The target was a putative NADPH-dependent 1-acyldihydroxyacetone phosphate reductase from leotiomyceta, a large group of fungi.

Target sequence: MAAKQTVLITGCSTGGIGHALALEFQARGLHVFATARSISKMASLEGLPDVTLLSLDVTSEASIAAAVAAVSEDASTGGKLDYLVNNAGGQTLGPLLDFDLKQARDMFEVNVFGAIAAVQAFAPLLIEAKGFVVNLTSITALMYPPWMGE

Starting binder, a nanobody numbered sequentially along the chain shown: QVQLVESGGGLVQAGGSLRLSCAASGRSISDFSMGWFRQAQGKEREFVATISGSRGSTYYTNSVKGRFTISRDDATNTVYLQMNSLKPEDTAIYYCAAAEIQSRRLFQKASLINYWGQGTQVTVSS

Predicted complex (target, then binder):
């Protein structure tokens, strides 16, 4: 039996892009490690076949390490990771001029440092699987021009 | 950081019942998959039951199905294990467990459990 490909998606709270991606990847036959800061925020994904819910705070090294352990020790998927989708923090659409600096720093912690930390921690699993990283959490979420609203 | 405190253990005759409680503090049990493990003298800690945080879905090891019921009360931040038709083989220290994972197969791995209670002794006499 061929093993399913696996994907981990950060930021899968109900109503968001990550949640929609989790549903789409599951429908395409992948095993999905859907993550959010709290598993209660992903209630609509609970019970779906080939979906594993993990708590993951990308700004926490301990939380990232626990998620890596969960993926690597999952014998049913072969302990591999074919895709990492960095979506936590997502795209925050709004004029740059309206940003509070605390809000901007918090966005950097998730969108930039959290994404880097996740890639670094999952890298051994991704390299072993010859996998891919998809970054939806980019600096552009912080740098949108004031008129960008569409 | 969550702290888990079990209670309700004790000595009971075979065929009897006990209800274990696990009071959580520091964080809501809705943040975790909750469950119970047990450890008999000279054996490894083994999975007993788990309950999901959102849907309340339950899963049990085969030897306790139909006899044990796991439940949760979010208002009191407490998880319960109702143990009926107890057998001498159920004698063990019972541990409350919390994991930041929603997977019944992964919850069964003690190494993936993030937080443990102190344990409560259950002794079933023949």
């Amino acid at each position: 039996m061929a093993a399913k490909q696996t994907v981990l998606i950060t930021g899968c709270s109900t109503g968001g892009i990550g949640h929609a991606l989790a549903l789409e990847f599951q429908a395409r036959g992948l095993h999905v490690f859907a993550t959010a800061r709290s598993i209660s925020k992903m209630a609509s994904l609970e019970g779906l076949p080939d979906v594993t819910l993990l708590s993951l705070d990308v700004t926490s090294e301990a939380s990232i390490a626990a998620a890596v352990a969960a993926v690597s020790e999952d014998a049913s998927t072969g302990g591999k990771l074919d895709y990492l989708v960095n979506n936590a923090g997502g795209q925050t659409l709004g004029p740059l001029l309206d940003f509070d600096l605390k809000q901007a720093r918090d966005m950097f912690e998730v969108n930039v440092f959290g994404a880097i930390a996740a890639v670094q921690a999952f890298a051994p699993l991704l390299i072993e699987a010859k996998g891919f990283v998809v970054n939806l959490t980019s600096i552009t979420a912080l740098m949108y021009p004031p008129w960008m609203g569409e | 950081q969550v702290q888990l405190v079990e209670s309700g253990g004790g000595l009971v005759q075979a065929g009897g019942s006990l209800r274990l409680s696990c009071a959580a503090s520091g964080r809501s049990i809705s943040d975790f998959s909750m469950g119970w493990f047990r450890q008999a003298q000279g054996k490894e800690r083994e999975f007993v039951a788990t309950i999901s945080g959102s849907r309340g879905s339950t899963y049990y090891t085969n030897s306790v199905k139909g006899r044990f019921t796991i439940s949760r009360d979010d208002a009191t931040n407490t998880v319960y294990l109702q143990m009926n038709s107890l057998k001498p083989e159920d004698t063990a220290i019972y541990y409350c467990a919390a994991a930041e994972i929603q997977s019944r197969r992964l919850f069964q791995k003690a190494s993936l459990i993030n937080y443990w209670g102190q344990g409560t002794q259950v002794t079933v006499s023949s």

All structures and outcomes reported here were computed by a prediction model, and none has been tested at the bench.

The first mutant carried the substitution L112M in CDR3, which was predicted to make binding weaker. In the starting design, binder Leu112 packed against target Ala69, Ala70 and Glu73 on a helix. Methionine is also hydrophobic but more flexible, which may have suited this small surface less well. Its own contacts could not be placed with confidence. The starting design remained the running best.

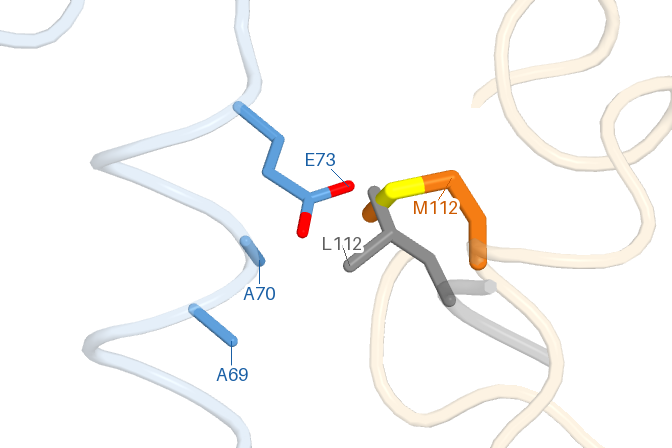
Close-up of L112M, with the old side chain in gray, the new one in orange and target residues Ala69, Ala70 and Glu73 in blue. The close-ups each come from a single predicted structure, whose polar contacts are dashed; the discussion ignores those that don't recur across predictions.

The second mutant carried L106F, also in CDR3. After this substitution, the binder was predicted to bind far more loosely. Leu106 had packed on target Asp74, and no reliable position emerged for the phenylalanine. The larger, flat aromatic ring may have been too bulky for the space leucine filled. The starting design was kept.

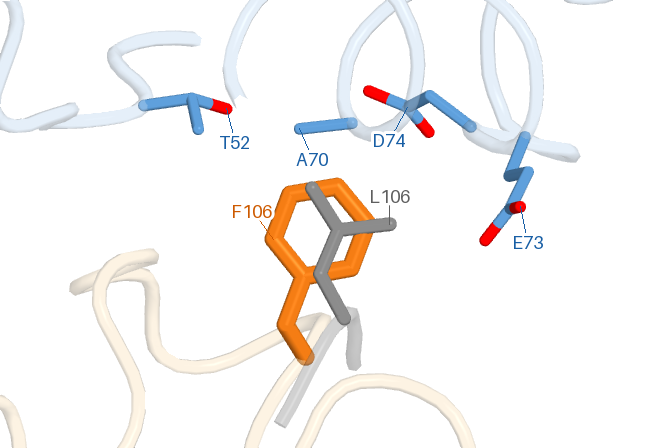
Close-up of L106F, with target residues Thr52, Ala70, Glu73 and Asp74.

The next mutant combined two CDR2 substitutions, S54N and S57R. Predicted affinity after the pair stood far below that of the running best, still the starting design. Ser54 had packed on target Ala43 and hydrogen-bonded to target Glu46, while Ser57 had only grazed Glu46. Neither new side chain was placed confidently. Both are larger than serine, so crowding is a possible cause, but the pair cannot be separated. An arginine near acidic Glu46 was evidently not enough to rescue the mutant in the prediction.

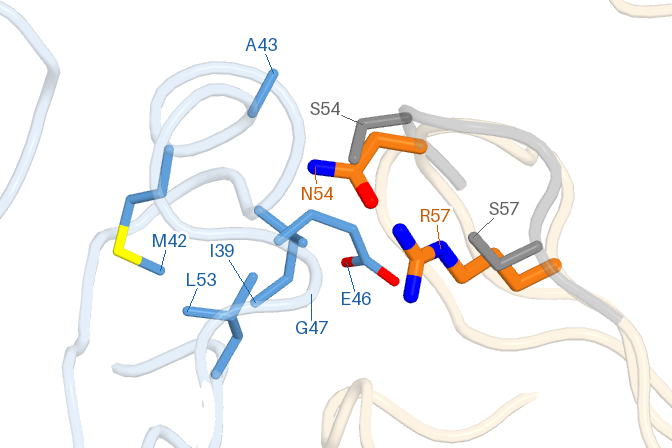
Close-up of S54N and S57R, with target residues Ile39, Met42, Ala43, Glu46, Gly47 and Leu53.

The next mutant joined S52V in CDR2 to R105S in CDR3. Were the starting design to take on both, the predicted result would be a loss of binding. Ser52 had hydrogen-bonded to target Glu46. Arg105 had formed a salt bridge with target Asp74, hydrogen-bonded to Thr52 and Ser76, and packed on Ser76. Serine has no charge with which to keep that salt bridge, and valine's side chain cannot hydrogen-bond, so either change may have contributed. The new contacts were not resolved, and the running best was unchanged.

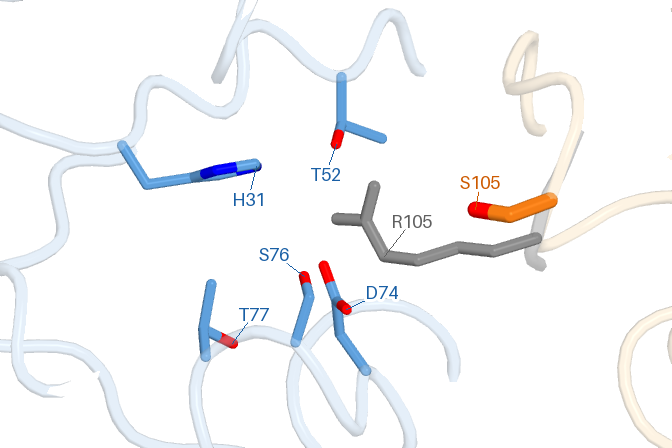
Close-up of R105S, with target residues His31, Thr52, Asp74, Ser76 and Thr77.

The next mutant paired S57E in CDR2 with Q102V in CDR3, and the two together were predicted to make binding stronger than in the starting design. Val102 kept the packing of Gln102 on target Ile39 and Leu53, as well as the backbone-to-backbone hydrogen bond with Leu53. Residue 57 moved from a faint contact with Glu46 to an equally faint one with Gly47. Elsewhere, Asp31 gained a hydrogen bond to target Ser40 and the backbone of Ser54 gained one to Glu46, while Ser52 lost its hydrogen bond to Glu46 and Ser54 its packing on Ala43. A hydrophobic valine plausibly suits Ile39 and Leu53 better than a polar glutamine, although the two substitutions were not tested apart. This mutant became the running best.

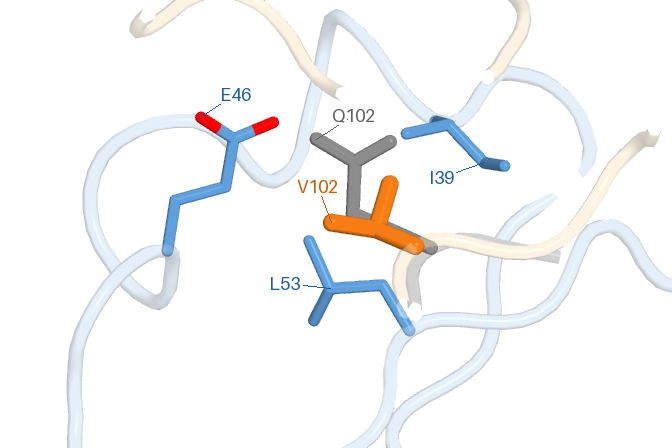
Close-up of Q102V, with target residues Ile39, Glu46 and Leu53.

R55K, in CDR2, was then made in that new running best. After the substitution, the binder was predicted to bind tighter. The contacts listed for Lys55 were the same as those of Arg55: a hydrogen bond from its backbone to target Glu46, another from its side chain to the backbone of Glu46, and packing on that residue. Positive charge beside an acidic residue was preserved, but the contacts do not explain the gain. The Lys55 mutant was carried forward.

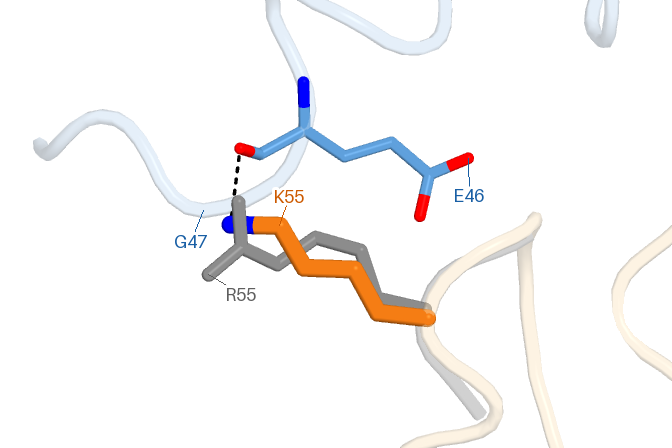
Close-up of R55K, with target residues Glu46 and Gly47.

The next mutant combined S54L in CDR2 with L112I in CDR3. Predicted affinity stood below that of the running best. Leu54 packed on target Ile39, Ser40, Ala43 and Glu46, but both hydrogen bonds that Ser54 had made to Glu46, one from its backbone and one from its side chain, were gone. Ile112 still packed on Ala70 and Glu73 but no longer on Ala69. The added greasy contact perhaps did not repay the lost polar ones, though the share of each substitution is unknown. The running best stayed in place.

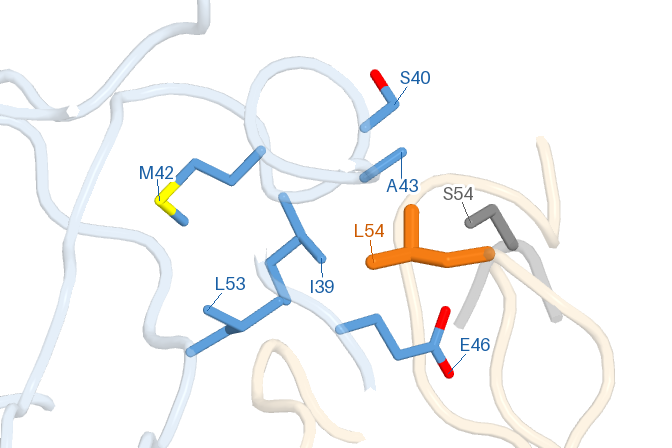
Close-up of S54L, with target residues Ile39, Ser40, Met42, Ala43, Glu46 and Leu53.

The next mutant carried D31A in CDR1 and I101L in CDR3. Were the running best to take on both, the predicted result would be a large loss of binding. The side chain of Asp31 had hydrogen-bonded to target Ser38 and Ser40, including the backbone of Ser40, and alanine's side chain can form no such bonds. Ile101 had packed on target Leu54. Neither replacement was placed reliably, and this mutant alone could not show which substitution did the harm. It was not carried forward.

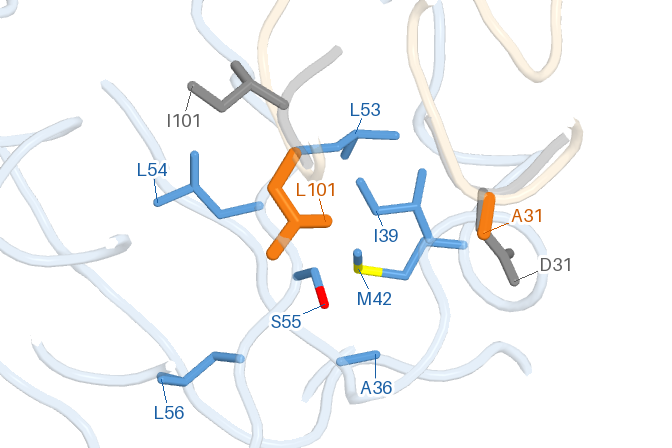
Close-up of I101L and D31A laid onto the earlier design's pose, with target residues Ala36, Ile39, Met42, Leu53, Leu54, Ser55 and Leu56.

L106F was then tried again, this time alongside Glu57, Val102 and Lys55. It was predicted to make binding far weaker than in the running best. Leu106 again packed on target Asp74 beforehand, and phenylalanine again had no dependable placement. The repeat is consistent with a site too tight for an aromatic ring. The running best did not change.

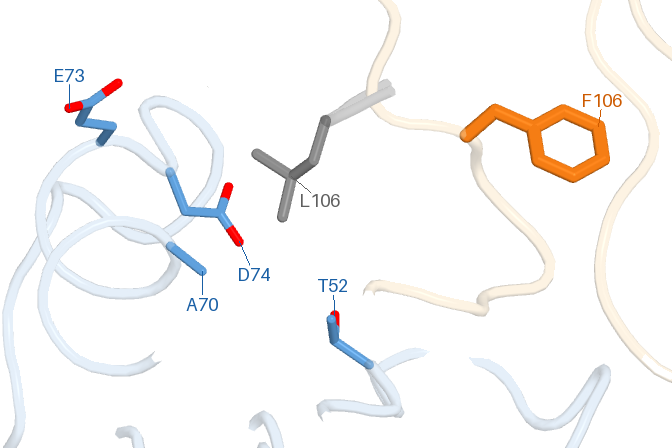
Close-up of L106F laid onto the earlier design's pose, with target residues Thr52, Ala70, Glu73 and Asp74.

The next mutant carried K55G in CDR2. After this substitution, the binder was predicted to bind far more loosely. Lys55 had packed on target Glu46 and hydrogen-bonded to it through both backbone and side chain. Glycine has no side chain, so it could supply neither the positive charge nor the side-chain bond, which probably accounts for much of the loss. The contacts left at Gly55 were uncertain, and Lys55 was retained.

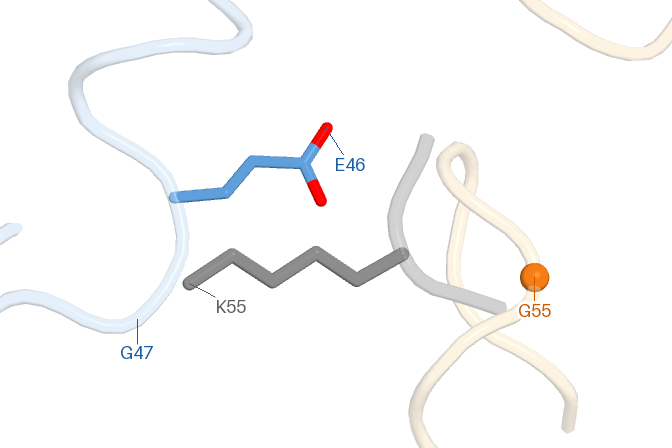
Close-up of K55G laid onto the earlier design's pose, with target residues Glu46 and Gly47.

The next mutant combined S52A in CDR2 with L112D in CDR3. Predicted affinity stood far below that of the running best. Ser52 had made only a slight contact with target Glu46, whereas Leu112 had packed on Ala69, Ala70 and Glu73. Aspartate would bring a negative charge close to acidic Glu73 and remove a hydrophobic side chain, so L112D is the likelier culprit, though it was not isolated. No trustworthy new contacts were available, and the running best stood.

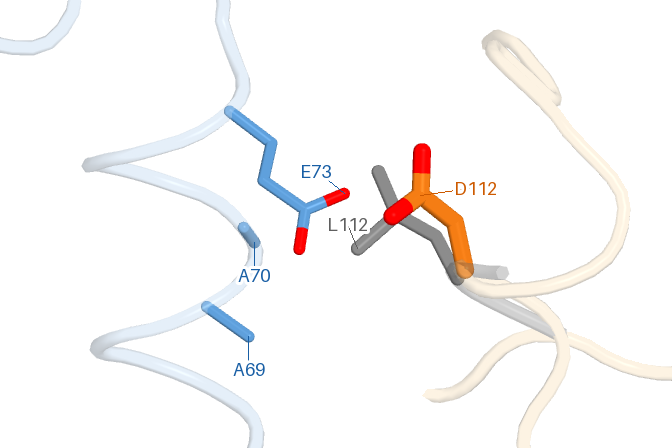
Close-up of L112D laid onto the earlier design's pose, with target residues Ala69, Ala70 and Glu73.

The next mutant carried I101L alone. Were the running best to take on this substitution, the predicted result would be an improvement in binding. Ile101 had packed on target Leu54, while Leu101 made only light contact with Ile39, Leu53 and Leu54. Hydrophobic character was kept, but the contacts do not account for the gain. Because the same background had fared far worse with D31A added, the result points to D31A as the damaging member of that earlier pair. Leu101 entered the running best.

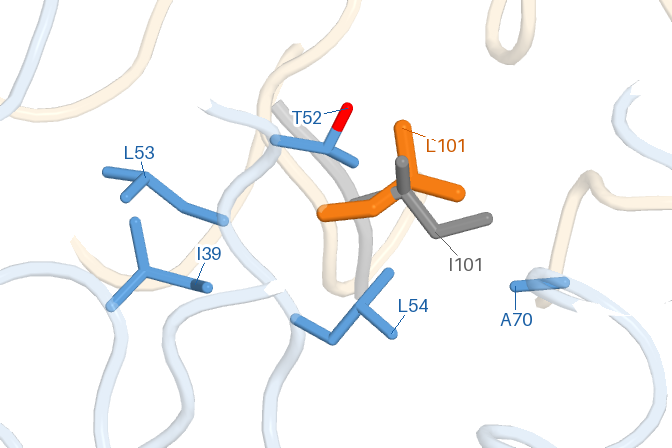
Close-up of I101L, with target residues Ile39, Thr52, Leu53, Leu54 and Ala70.

The next mutant carried S52P in CDR2 and L101H in CDR3, and the pair was predicted to make binding far weaker. Ser52 had hydrogen-bonded to target Glu46, which a proline side chain cannot do. Leu101 had lightly touched Ile39, Leu53 and Leu54, where a polar histidine is probably a poorer match. The blame cannot be divided between the two, and neither new residue was confidently positioned. The running best was kept.

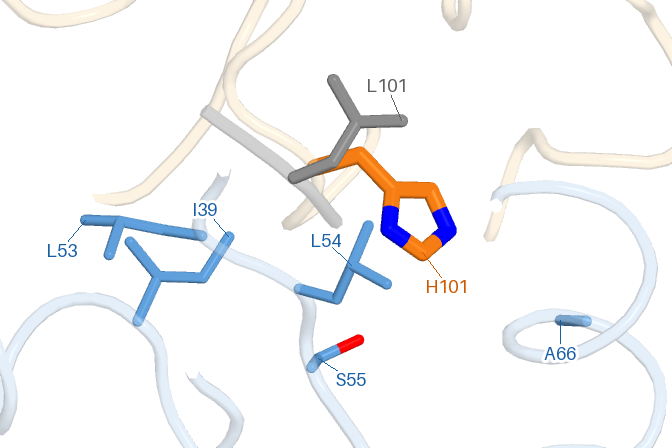
Close-up of L101H, with target residues Ile39, Leu53, Leu54, Ser55 and Ala66.

The next mutant carried D31I in CDR1. After it, the binder was predicted to bind far more loosely. The side chain of Asp31 had hydrogen-bonded to target Ser38 and Ser40. Isoleucine's hydrocarbon side chain cannot replace those bonds, a likely reason for the loss. Its own contacts remained unclear, and Asp31 stayed.

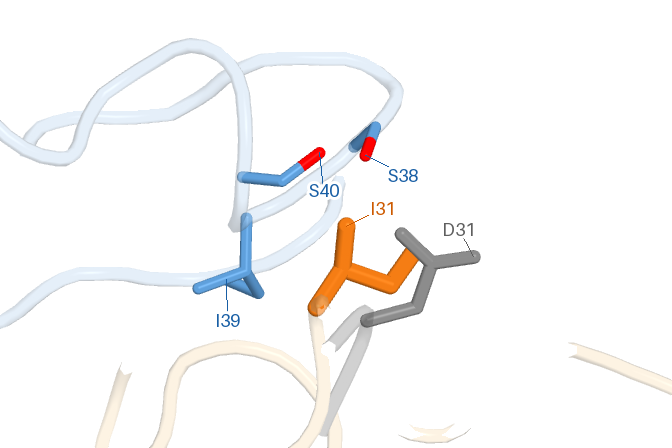
Close-up of D31I laid onto the earlier design's pose, with target residues Ser38, Ile39 and Ser40.

At the same position, the next mutant carried D31P. Predicted affinity stood far below that of the running best. The hydrogen bonds at stake were again those to target Ser38 and Ser40, and proline's side chain cannot form them either. Its placement was equally unsure, and the running best was unaltered.

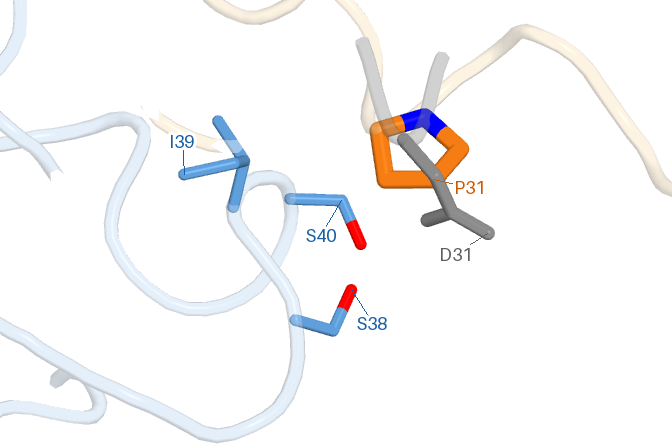
Close-up of D31P laid onto the earlier design's pose, with target residues Ser38, Ile39 and Ser40.

The next mutant combined two CDR2 substitutions, G53P and K55R, the latter restoring the starting residue. Were the running best to take on both, the predicted result would be an improvement in binding. Gly53 had scarcely met target Glu46, whereas Pro53 packed on it. Arg55 kept the backbone hydrogen bond and the packing that Lys55 had made with Glu46, and Asp31 gained a side-chain hydrogen bond to the backbone of Ser40. The larger surface of proline may have helped, but the pair was not separated. This mutant became the running best.

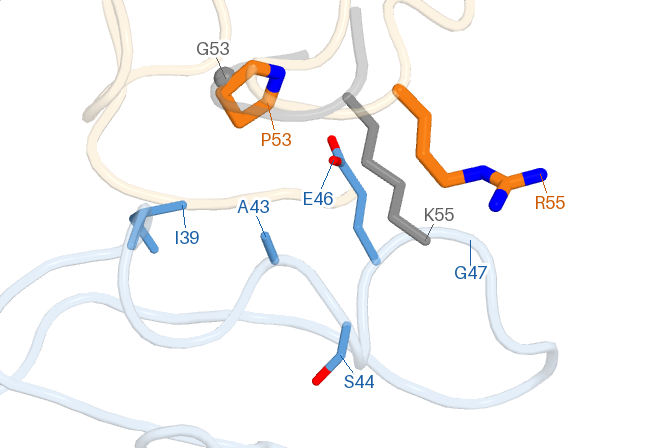
Close-up of K55R and G53P, with target residues Ile39, Ala43, Ser44, Glu46 and Gly47.

That mutant was the best design overall, with predicted binding far better than that of the starting design. It differed from the start by G53P, S57E, I101L and Q102V.

Final binder: QVQLVESGGGLVQAGGSLRLSCAASGRSISDFSMGWFRQAQGKEREFVATISPSRGETYYTNSVKGRFTISRDDATNTVYLQMNSLKPEDTAIYYCAAAELVSRRLFQKASLINYWGQGTQVTVSS

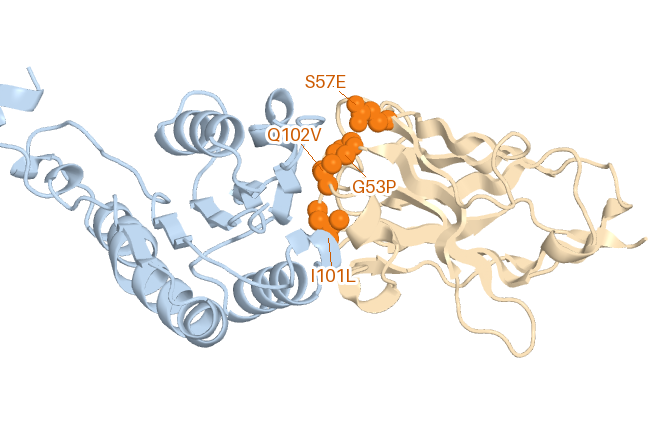
The whole final complex, with the target in pale blue, the binder in pale orange and the side chains that differ from the start as orange spheres.

Taken together, the predictions favored a binder that meets this target with polar and charged groups at its edges and modest hydrophobic side chains between them. Position 31 called for aspartate, which hydrogen-bonded to target Ser38 and Ser40; isoleucine and proline each failed badly there, and alanine probably did too. Position 55 favored a positively charged side chain beside Glu46. Lysine and arginine both appeared in improved designs, so the choice between them is unsettled, but glycine was strongly disfavored. Serine at 52 and 54 supplied hydrogen bonds to Glu46, and every mutant that replaced either one fared worse, though always in company with another substitution. Proline at 53 and glutamate at 57 came with gains, but neither was tested alone.

In CDR3, positions 101 and 102 faced the strand residues Leu53 and Leu54, where leucine and valine were favored, the valine with less certainty because it arrived with S57E. Leucine at 106, beside Asp74, should not give way to phenylalanine. Leucine at 112 suited the helix surface of Ala69, Ala70 and Glu73: methionine was worse, and isoleucine and aspartate each appeared in mutants that lost ground. Arginine at 105 is worth keeping for its salt bridge with Asp74, although its only replacement was tested together with S52V. What the predictions advise against is removing the polar partners of Ser38, Ser40 and Glu46, adding bulk at 106, or placing a negative charge near Glu73.